Interviewer: The target is a KTSC domain-containing protein from the Rhizobium/Agrobacterium group, and the binder is a nanobody. Residues are counted straight along each chain, not by an antibody numbering scheme.
Target sequence: MVASDAGENRRLELKPLKSTLIEAIAYDRDSRRLTVYFMDGHVGQFLHVPEGVVLGLELAASPGSFYVSEIRDKYERA
Starting binder sequence: QVQLQESGGGLVQAGGSLRLSCAASGSISSGNIMGWYRQAPGKEREFVAGINPDGRTKYADSVKGRFTISRDNDTVYLQMNSLKPEDTAVYYCAAFLPPRPGSPDAADYWGQGTQVTVSS

Co-folded model of the target and the binder:
Amino acid sequence: MVASDAGENRRLELKPLKSTLIEAIAYDRDSRRLTVYFMDGHVGQFLHVPEGVVLGLELAASPGSFYVSEIRDKYERA
Amino acid sequence: QVQLQESGGGLVQAGGSLRLSCAASGSISSGNIMGWYRQAPGKEREFVAGINPDGRTKYADSVKGRFTISRDNDTVYLQMNSLKPEDTAVYYCAAFLPPRPGSPDAADYWGQGTQVTVSS
Repeated sequence: MVASDAGENRRLELKPLKSTLIEAIAYDRDSRRLTVYFMDGHVGQFLHVPEGVVLGLELAASPGSFYVSEIRDKYERA
Repeated sequence: QVQLQESGGGLVQAGGSLRLSCAASGSISSGNIMGWYRQAPGKEREFVAGINPDGRTKYADSVKGRFTISRDNDTVYLQMNSLKPEDTAVYYCAAFLPPRPGSPDAADYWGQGTQVTVSS
């Protein structure tokens, strides 16, 4: 499964998460753009997201809670 | 500020083991995410392993079952077993401080890197 990409770096890998809120994410390190695929089918794109925040989301015991507290209202939406 | 110092790299034969260490200082004594990344010649830097303050870990598929990340106070380790020539790379320690109000430049700190060379 392939997330949206500029094509020059091939494809961004879709990373599933263990969450009742978030199905999967994709992160472009070069543009620092995070795409979040929610379980209800919505898609959110966030700009200027540091790589460490994305790793934190992947490592969180509750990715949904981490998203609400550390991402949802802290980064610019595309 | 945070300073990261890697050690433990070197030359090892395939099938061998190495343990990398990364000493962190400054304001990173707790509450931070630590990770190991690597970059082989001609390739992009790639994630190897990460550990959060709760001790949860994540590994790249290419190293699962062979590499173990662990943390002891301000030091992070990467135990690398069953090394293969494809593991040859410069290994970087990284520390990630979460973003905070008033400081959107939450710091990503990187070490200088340590060379790991696996000969066949």
What chemical problem does this site pose?

Designer: It mixes grease and charge. The target's helices offer Val53, Leu55, Leu59 and Phe66, but Glu51, Glu58 and Glu70 sit among them, with Arg10, Arg11, Arg29 and Arg32 nearby. A binder has to cover the oily patches without stranding charges. Everything here, structures and outcomes alike, comes from a structure prediction model; no assay has measured any of it.

In the starting model, the binder's Ile33 in CDR1 and Phe47 in the framework lie against target Leu55. In CDR2, Asn52 and Arg56 hydrogen-bond to the backbone of Leu59, and Lys58 forms a salt bridge with Glu58. In CDR3, Phe96 covers Gly52 and Leu55, while Asp108 pairs with Arg32. Framework Arg45 pairs with Glu51.

Interviewer: Start with asparagine 52 to glycine plus aspartate 108 to phenylalanine. How should this variant be ranked against the current lead, which is the starting design?

Designer: Far below it, by prediction. Asn52 loses its side chain, and with it the hydrogen bond to Leu59's backbone. Asp108 loses the charge that pairs with Arg32. The model finds no reliable placement for the variant, so its new contacts can't be read. Losing two polar anchors at once is a plausible reason, but the pair can't be separated. The starting design stays the lead.

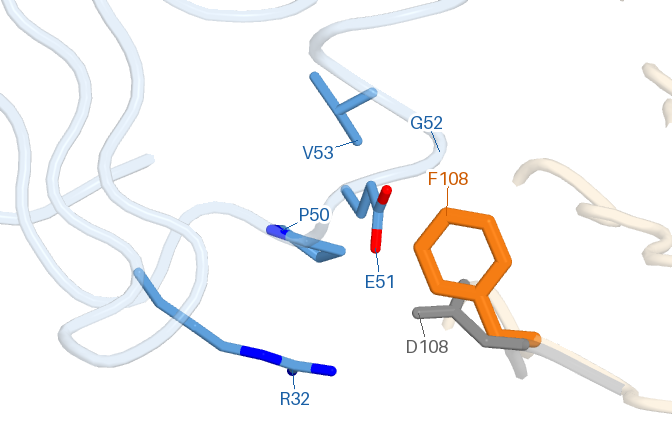
Aspartate 108 to phenylalanine, with the old side chain in gray, the new one in orange and target residues Arg32, Glu51 and Gly52 among those in blue. In every panel, a dashed line is a polar contact in that particular model; some don't hold up in repeat predictions, and the text doesn't count them.

Interviewer: Next, arginine 56 to phenylalanine with phenylalanine 96 to serine. Beneficial, detrimental or neutral?

Designer: Detrimental, and strongly so in the predictions. Arg56 reaches Leu59's backbone with a hydrogen bond and rests on Ala60 and Ala61; phenylalanine can't make that bond. Serine is too small and polar to replace Phe96's cover over Gly52 and Leu55. Those losses probably matter, though again the pose is too uncertain to show what replaces them. The lead is unchanged.

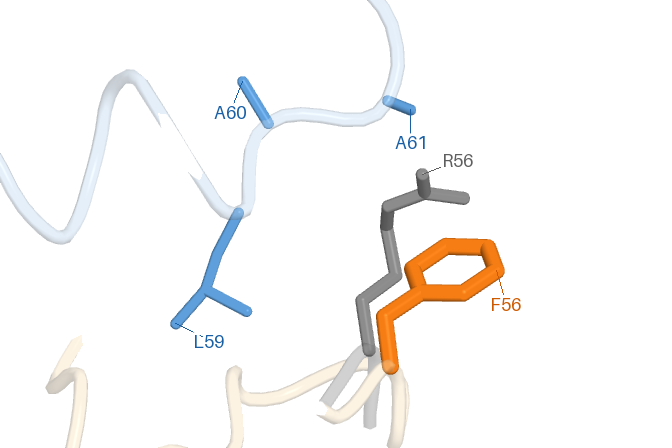
Arginine 56 to phenylalanine, beside target residues Leu59, Ala60 and Ala61.

Interviewer: Could glycine 50 to alanine, together with phenylalanine 96 to tyrosine, boost binding to the target?

Designer: No, the model predicts weaker binding, by a plain margin. Tyr96 still covers Gly52 and Leu55, just as Phe96 does. Position 50, in CDR2, loses its light touch on Leu55 and Leu59. Nearby, Arg56 no longer rests on Ala60, nor Lys58 on Leu59. The extra bulk of alanine may disturb CDR2, but that is only an inference. The starting design still leads.

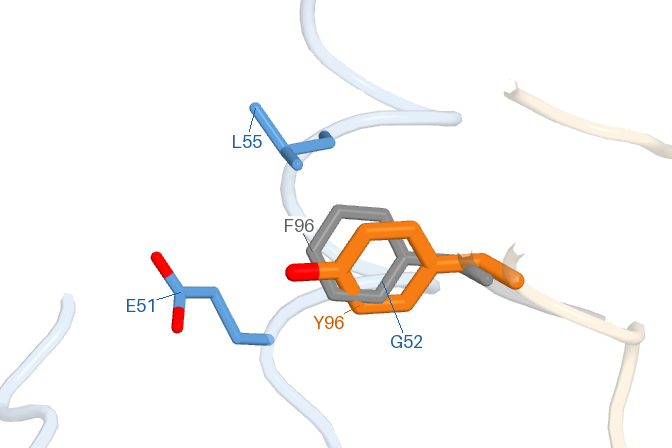
Phenylalanine 96 to tyrosine, near target residues Glu51, Gly52 and Leu55.

Interviewer: Now asparagine 52 to valine and proline 99 to tyrosine. Where does this variant rank against the current lead?

Designer: It is predicted to fall far below. Valine is oily and can't form Asn52's hydrogen bond to the backbone of Leu59, which is the likeliest weakness. Pro99, in CDR3, only grazes Glu70 and Tyr75 beforehand, so the contacts give little basis for judging tyrosine there. No dependable pose emerges, and the lead holds.

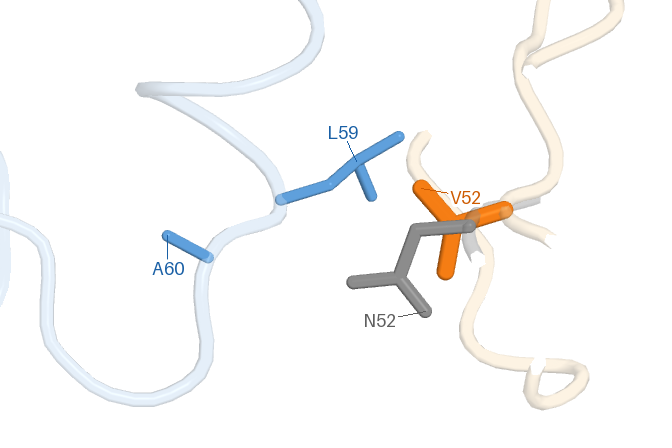
Asparagine 52 to valine, with target residues Leu59 and Ala60.

Interviewer: Two CDR3 prolines change next: proline 98 to leucine and proline 104 to glutamate. Which label fits?

Designer: Beneficial, according to the model. Pro98 has no steady contact with the target, whereas Leu98 settles against Val53 and Phe66. An oily side chain meeting oily partners is a sensible explanation. Ile33 also gains contact with Gly56. Position 104 touches nothing steadily before or after, so its share is unknown. Both changes carry forward into the new lead.

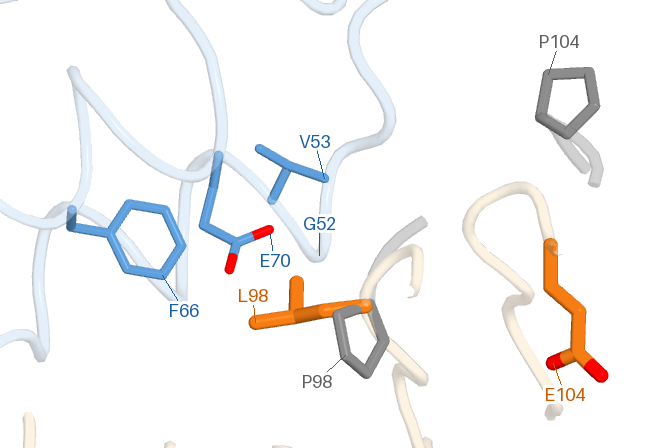
Proline 98 to leucine and proline 104 to glutamate, with target residues Gly52, Val53, Phe66 and Glu70.

Interviewer: On that lead, could isoleucine 51 to valine and lysine 58 to tyrosine strengthen binding?

Designer: No, binding is expected to drop by a large margin. Lys58 has a salt bridge with Glu58 and lies along Leu59, although target Lys15 is a like charge close by. Tyrosine carries no positive charge to answer Glu58, which probably costs something. Ile51 only brushes Leu59. The new pose isn't trustworthy enough to divide the blame, and the lead stays put.

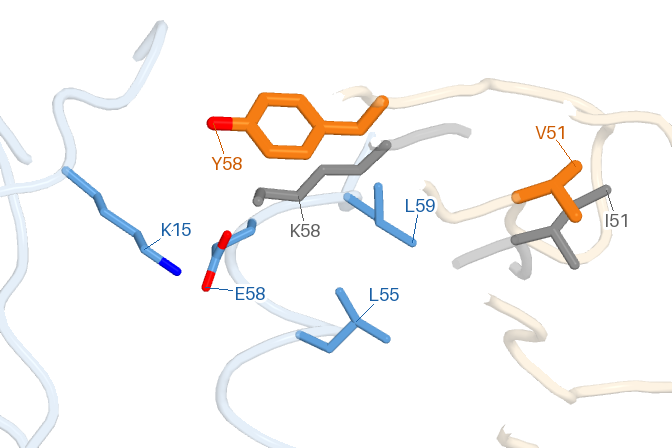
Lysine 58 to tyrosine and isoleucine 51 to valine, with target residues Lys15, Leu55, Glu58 and Leu59.

Interviewer: Phenylalanine 96 to histidine comes with aspartate 105 to proline. How does that variant rank?

Designer: Above the current lead, in the predictions. The contacts don't clearly say why. His96 keeps its place against Gly52 but gives up Leu55, and position 105 has no steady target contact either way. Asp108 also shifts, trading its salt bridge with Arg32 for a spot close to Glu51, a like charge. In this new lead, Asp108's side chain hydrogen-bonds to the backbone of Glu51 and Gly52. Both changes are kept.

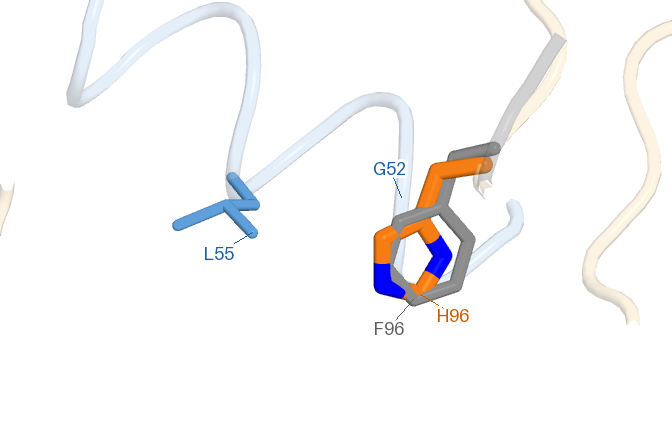
Phenylalanine 96 to histidine, beside target residues Gly52 and Leu55.

Interviewer: Lysine 58 to glutamate, with alanine 106 to glycine: beneficial, detrimental or neutral?

Designer: Detrimental, by a plain predicted margin. Glu58 on the binder now faces Glu58 on the target, so a salt bridge becomes a repulsion. It does pair with Lys15 and still lies on Leu59, but that apparently doesn't compensate. Ala106, in CDR3, gives up faint touches on Pro50, Val53 and Tyr75 when it becomes glycine. The lead doesn't move.

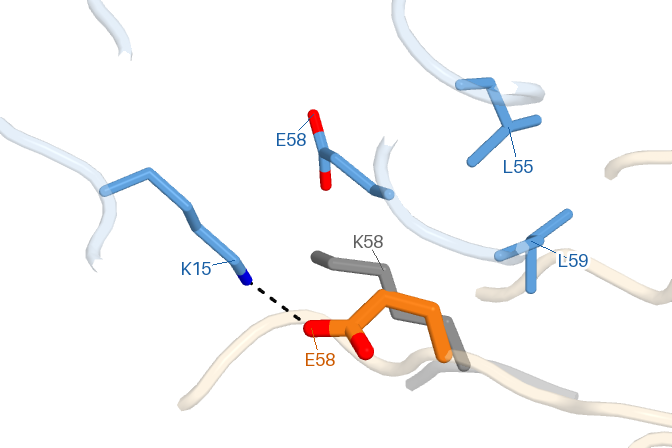
Lysine 58 to glutamate, with target residues Lys15, Leu55, Glu58 and Leu59.

Interviewer: Could alanine 106 to lysine and aspartate 108 to asparagine improve binding?

Designer: No, the predictions point to weaker binding, plainly rather than drastically. Asparagine removes the like charge near Glu51, yet it also loses the hydrogen bonds to the backbone of Glu51 and Gly52 and merely skims Pro50 and Gly52. Losing those bonds may outweigh the relief. Lys106 finds no steady partner. The lead remains.

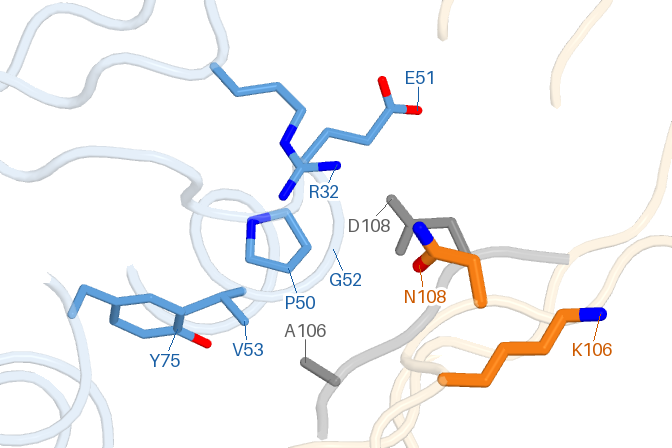
Aspartate 108 to asparagine and alanine 106 to lysine, with Glu51, Gly52 and Tyr75 among the target residues drawn.

Interviewer: And threonine 57 to proline with aspartate 108 to serine, against the current lead?

Designer: Far below, by prediction. Serine at 108 has no steady target contact, so the hydrogen bonds to Glu51 and Gly52 disappear; its shorter side chain may simply not reach. Pro57, in CDR2, grazes Leu59 much as Thr57 does, so the contacts there reveal nothing. The lead is retained.

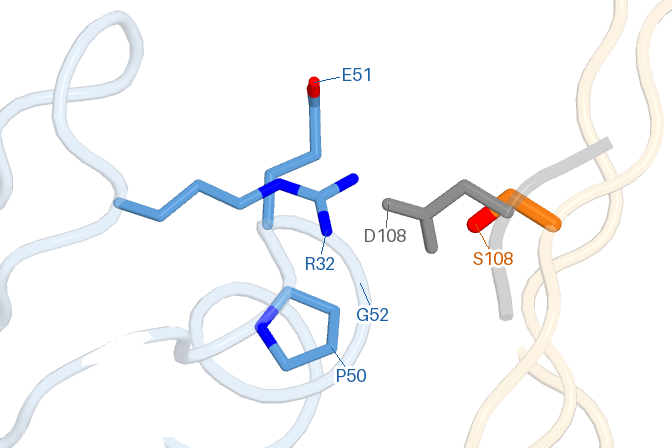
Aspartate 108 to serine, near target residues Arg32, Pro50, Glu51 and Gly52.

Interviewer: Glycine 50 to tyrosine joins aspartate 108 to leucine. Your label?

Designer: Detrimental, with a large predicted loss. Leucine can't hydrogen-bond through its side chain, so Asp108's link to the backbone of Glu51 and Gly52 has no substitute. Tyr50 puts a bulky ring where glycine only brushes Leu55 and Leu59, and crowding is possible. The model gives no firm pose to test either idea. The lead stands.

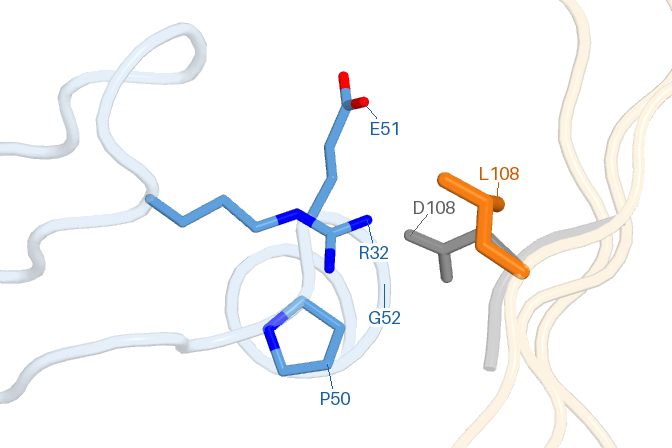
Aspartate 108 to leucine, with target residues Arg32, Pro50, Glu51 and Gly52.

Interviewer: Could isoleucine 33 to glutamine, with proline 99 to leucine, raise the predicted binding?

Designer: No, a large drop is predicted, even though new contacts form. Gln33 hydrogen-bonds to the backbone of Gly52 and Gly56 and touches Leu59, but abandons Leu55. Putting a polar side chain at an oily spot is the likely cost. Leu99 gains contact with Glu70, a poor match for an oily group, and Arg56 loses Ala60. The lead survives.

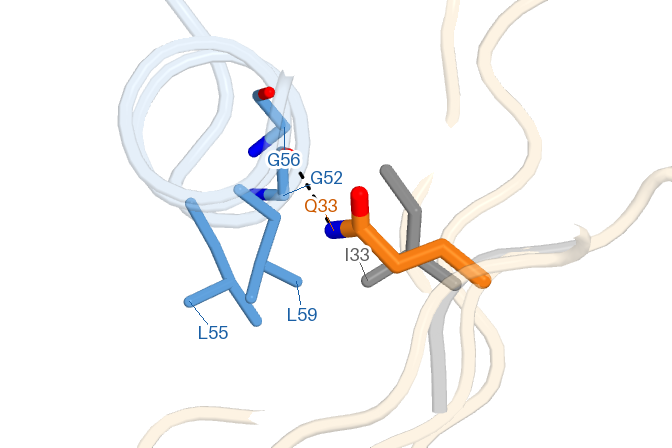
Isoleucine 33 to glutamine, beside target residues Gly52, Leu55, Gly56 and Leu59.

Interviewer: Histidine 96 goes back to phenylalanine, with alanine 106 to glycine. Above, below or level?

Designer: Below the current lead, by a plain predicted margin. Phe96 regains Leu55 while keeping Gly52, so more oily contact doesn't help here. Elsewhere, framework Glu44 loses its salt bridge with Arg29, which may contribute. Gly106 again lacks steady contact. The lead keeps His96 and Ala106.

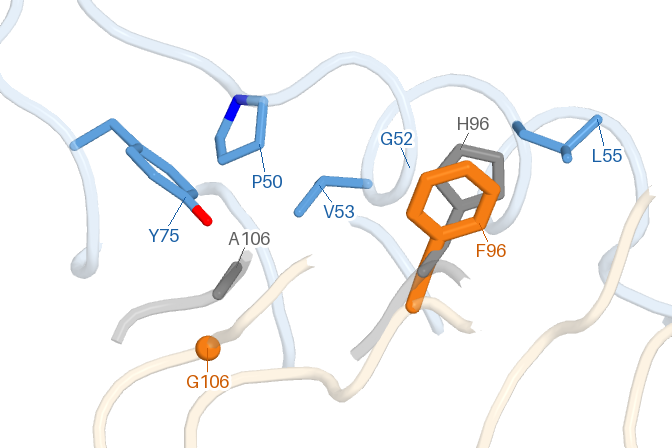
Histidine 96 to phenylalanine and alanine 106 to glycine, with Gly52, Leu55 and Tyr75 among the target residues drawn.

Interviewer: Arginine 100 to proline and serine 103 to glycine, both in CDR3. Which label?

Designer: Beneficial, in the model's judgment. Neither position has a steady target contact before or after, so the contacts don't explain the gain. Proline stiffens a chain and glycine loosens it, so an effect on the loop's shape is possible, but unproven. Both changes join the lead.

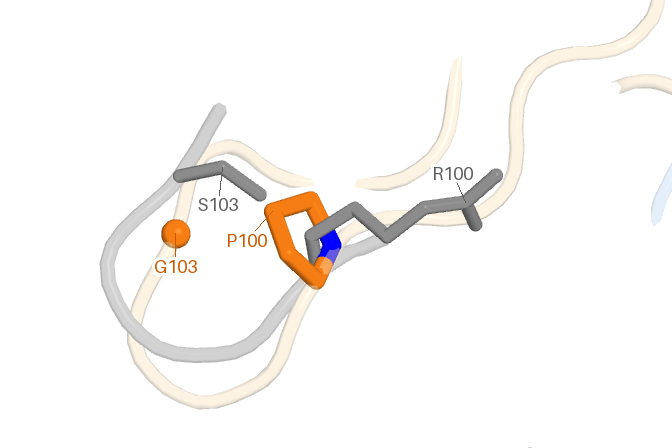
Arginine 100 to proline and serine 103 to glycine, with no target residue close enough to be drawn.

Interviewer: Could isoleucine 33 to valine plus alanine 106 to glycine add to that lead?

Designer: No, binding is predicted to weaken plainly. Valine, one carbon smaller, still meets Leu55 but lets go of Gly56. That lost cover may matter more than the new backbone hydrogen bonds, from Gly106 to Tyr75 and from Pro100 to Lys74. The lead is unchanged.

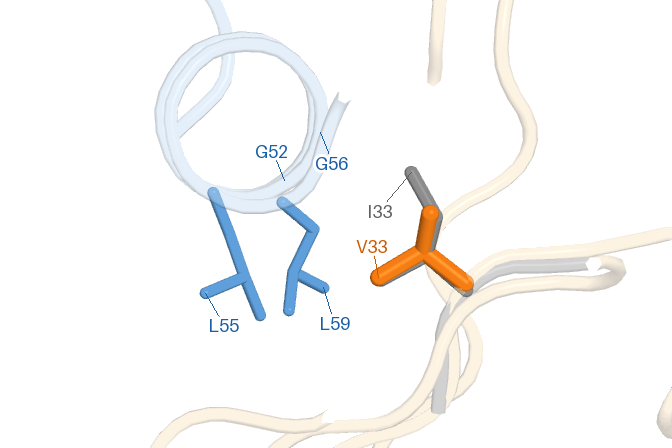
Isoleucine 33 to valine, with target residues Gly52, Leu55, Gly56 and Leu59.

Interviewer: Then proline 53 to isoleucine, again with alanine 106 to glycine. Where does it rank?

Designer: Below the lead, plainly, in the predictions. Ile53, in CDR2, has no steady target contact, and neither does Pro53. Gly106 loses its light touch on Val53. Leu98 gains Glu70 and Pro99 gains Lys74, so the contact changes don't account for the loss. The lead stays as it is.

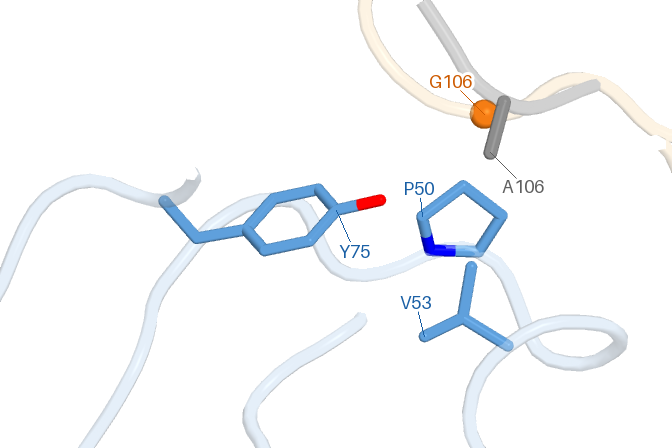
Alanine 106 to glycine, near target residues Pro50, Val53 and Tyr75.

Interviewer: So which design finishes best?

Designer: The lead carrying leucine 98, glutamate 104, histidine 96, proline 105, proline 100 and glycine 103. It is predicted to bind far better than the starting design, though the modelled interface earns only moderate confidence.
Final binder sequence: QVQLQESGGGLVQAGGSLRLSCAASGSISSGNIMGWYRQAPGKEREFVAGINPDGRTKYADSVKGRFTISRDNDTVYLQMNSLKPEDTAVYYCAAHLLPPPGGEPAADYWGQGTQVTVSS

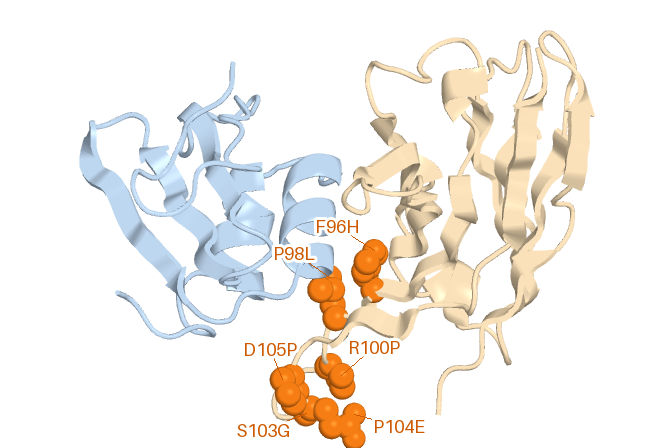
The whole final complex, with the target in pale blue, the binder in pale orange and the side chains that differ from the start as orange spheres.

Interviewer: What does this target want from a binder?

Designer: The predictions favor an oily side chain at 33, with isoleucine ahead of valine or glutamine, to cover Leu55 and Gly56. They favor leucine at 98 against Val53 and Phe66. Position 96 favors histidine over phenylalanine, for reasons the contacts leave open; serine and tyrosine also fare poorly there.

Polar anchors matter too. Keep Asn52 and Arg56 for Leu59's backbone, Lys58 for Glu58, and Asp108 for the backbone of Glu51 and Gly52. Phenylalanine, asparagine, serine and leucine at 108 all accompany predicted losses.

Avoid oily or missing side chains at 52, a negative charge at 58 and bulk at 50. Leave Ala106 alone, since glycine and lysine appear only in losing variants. Nearly all of this keeps some doubt, because every variant changes two positions at once. Finally, CDR3 positions without target contact, such as 100 and 103, still deserve attention: changing them together coincides with a predicted gain.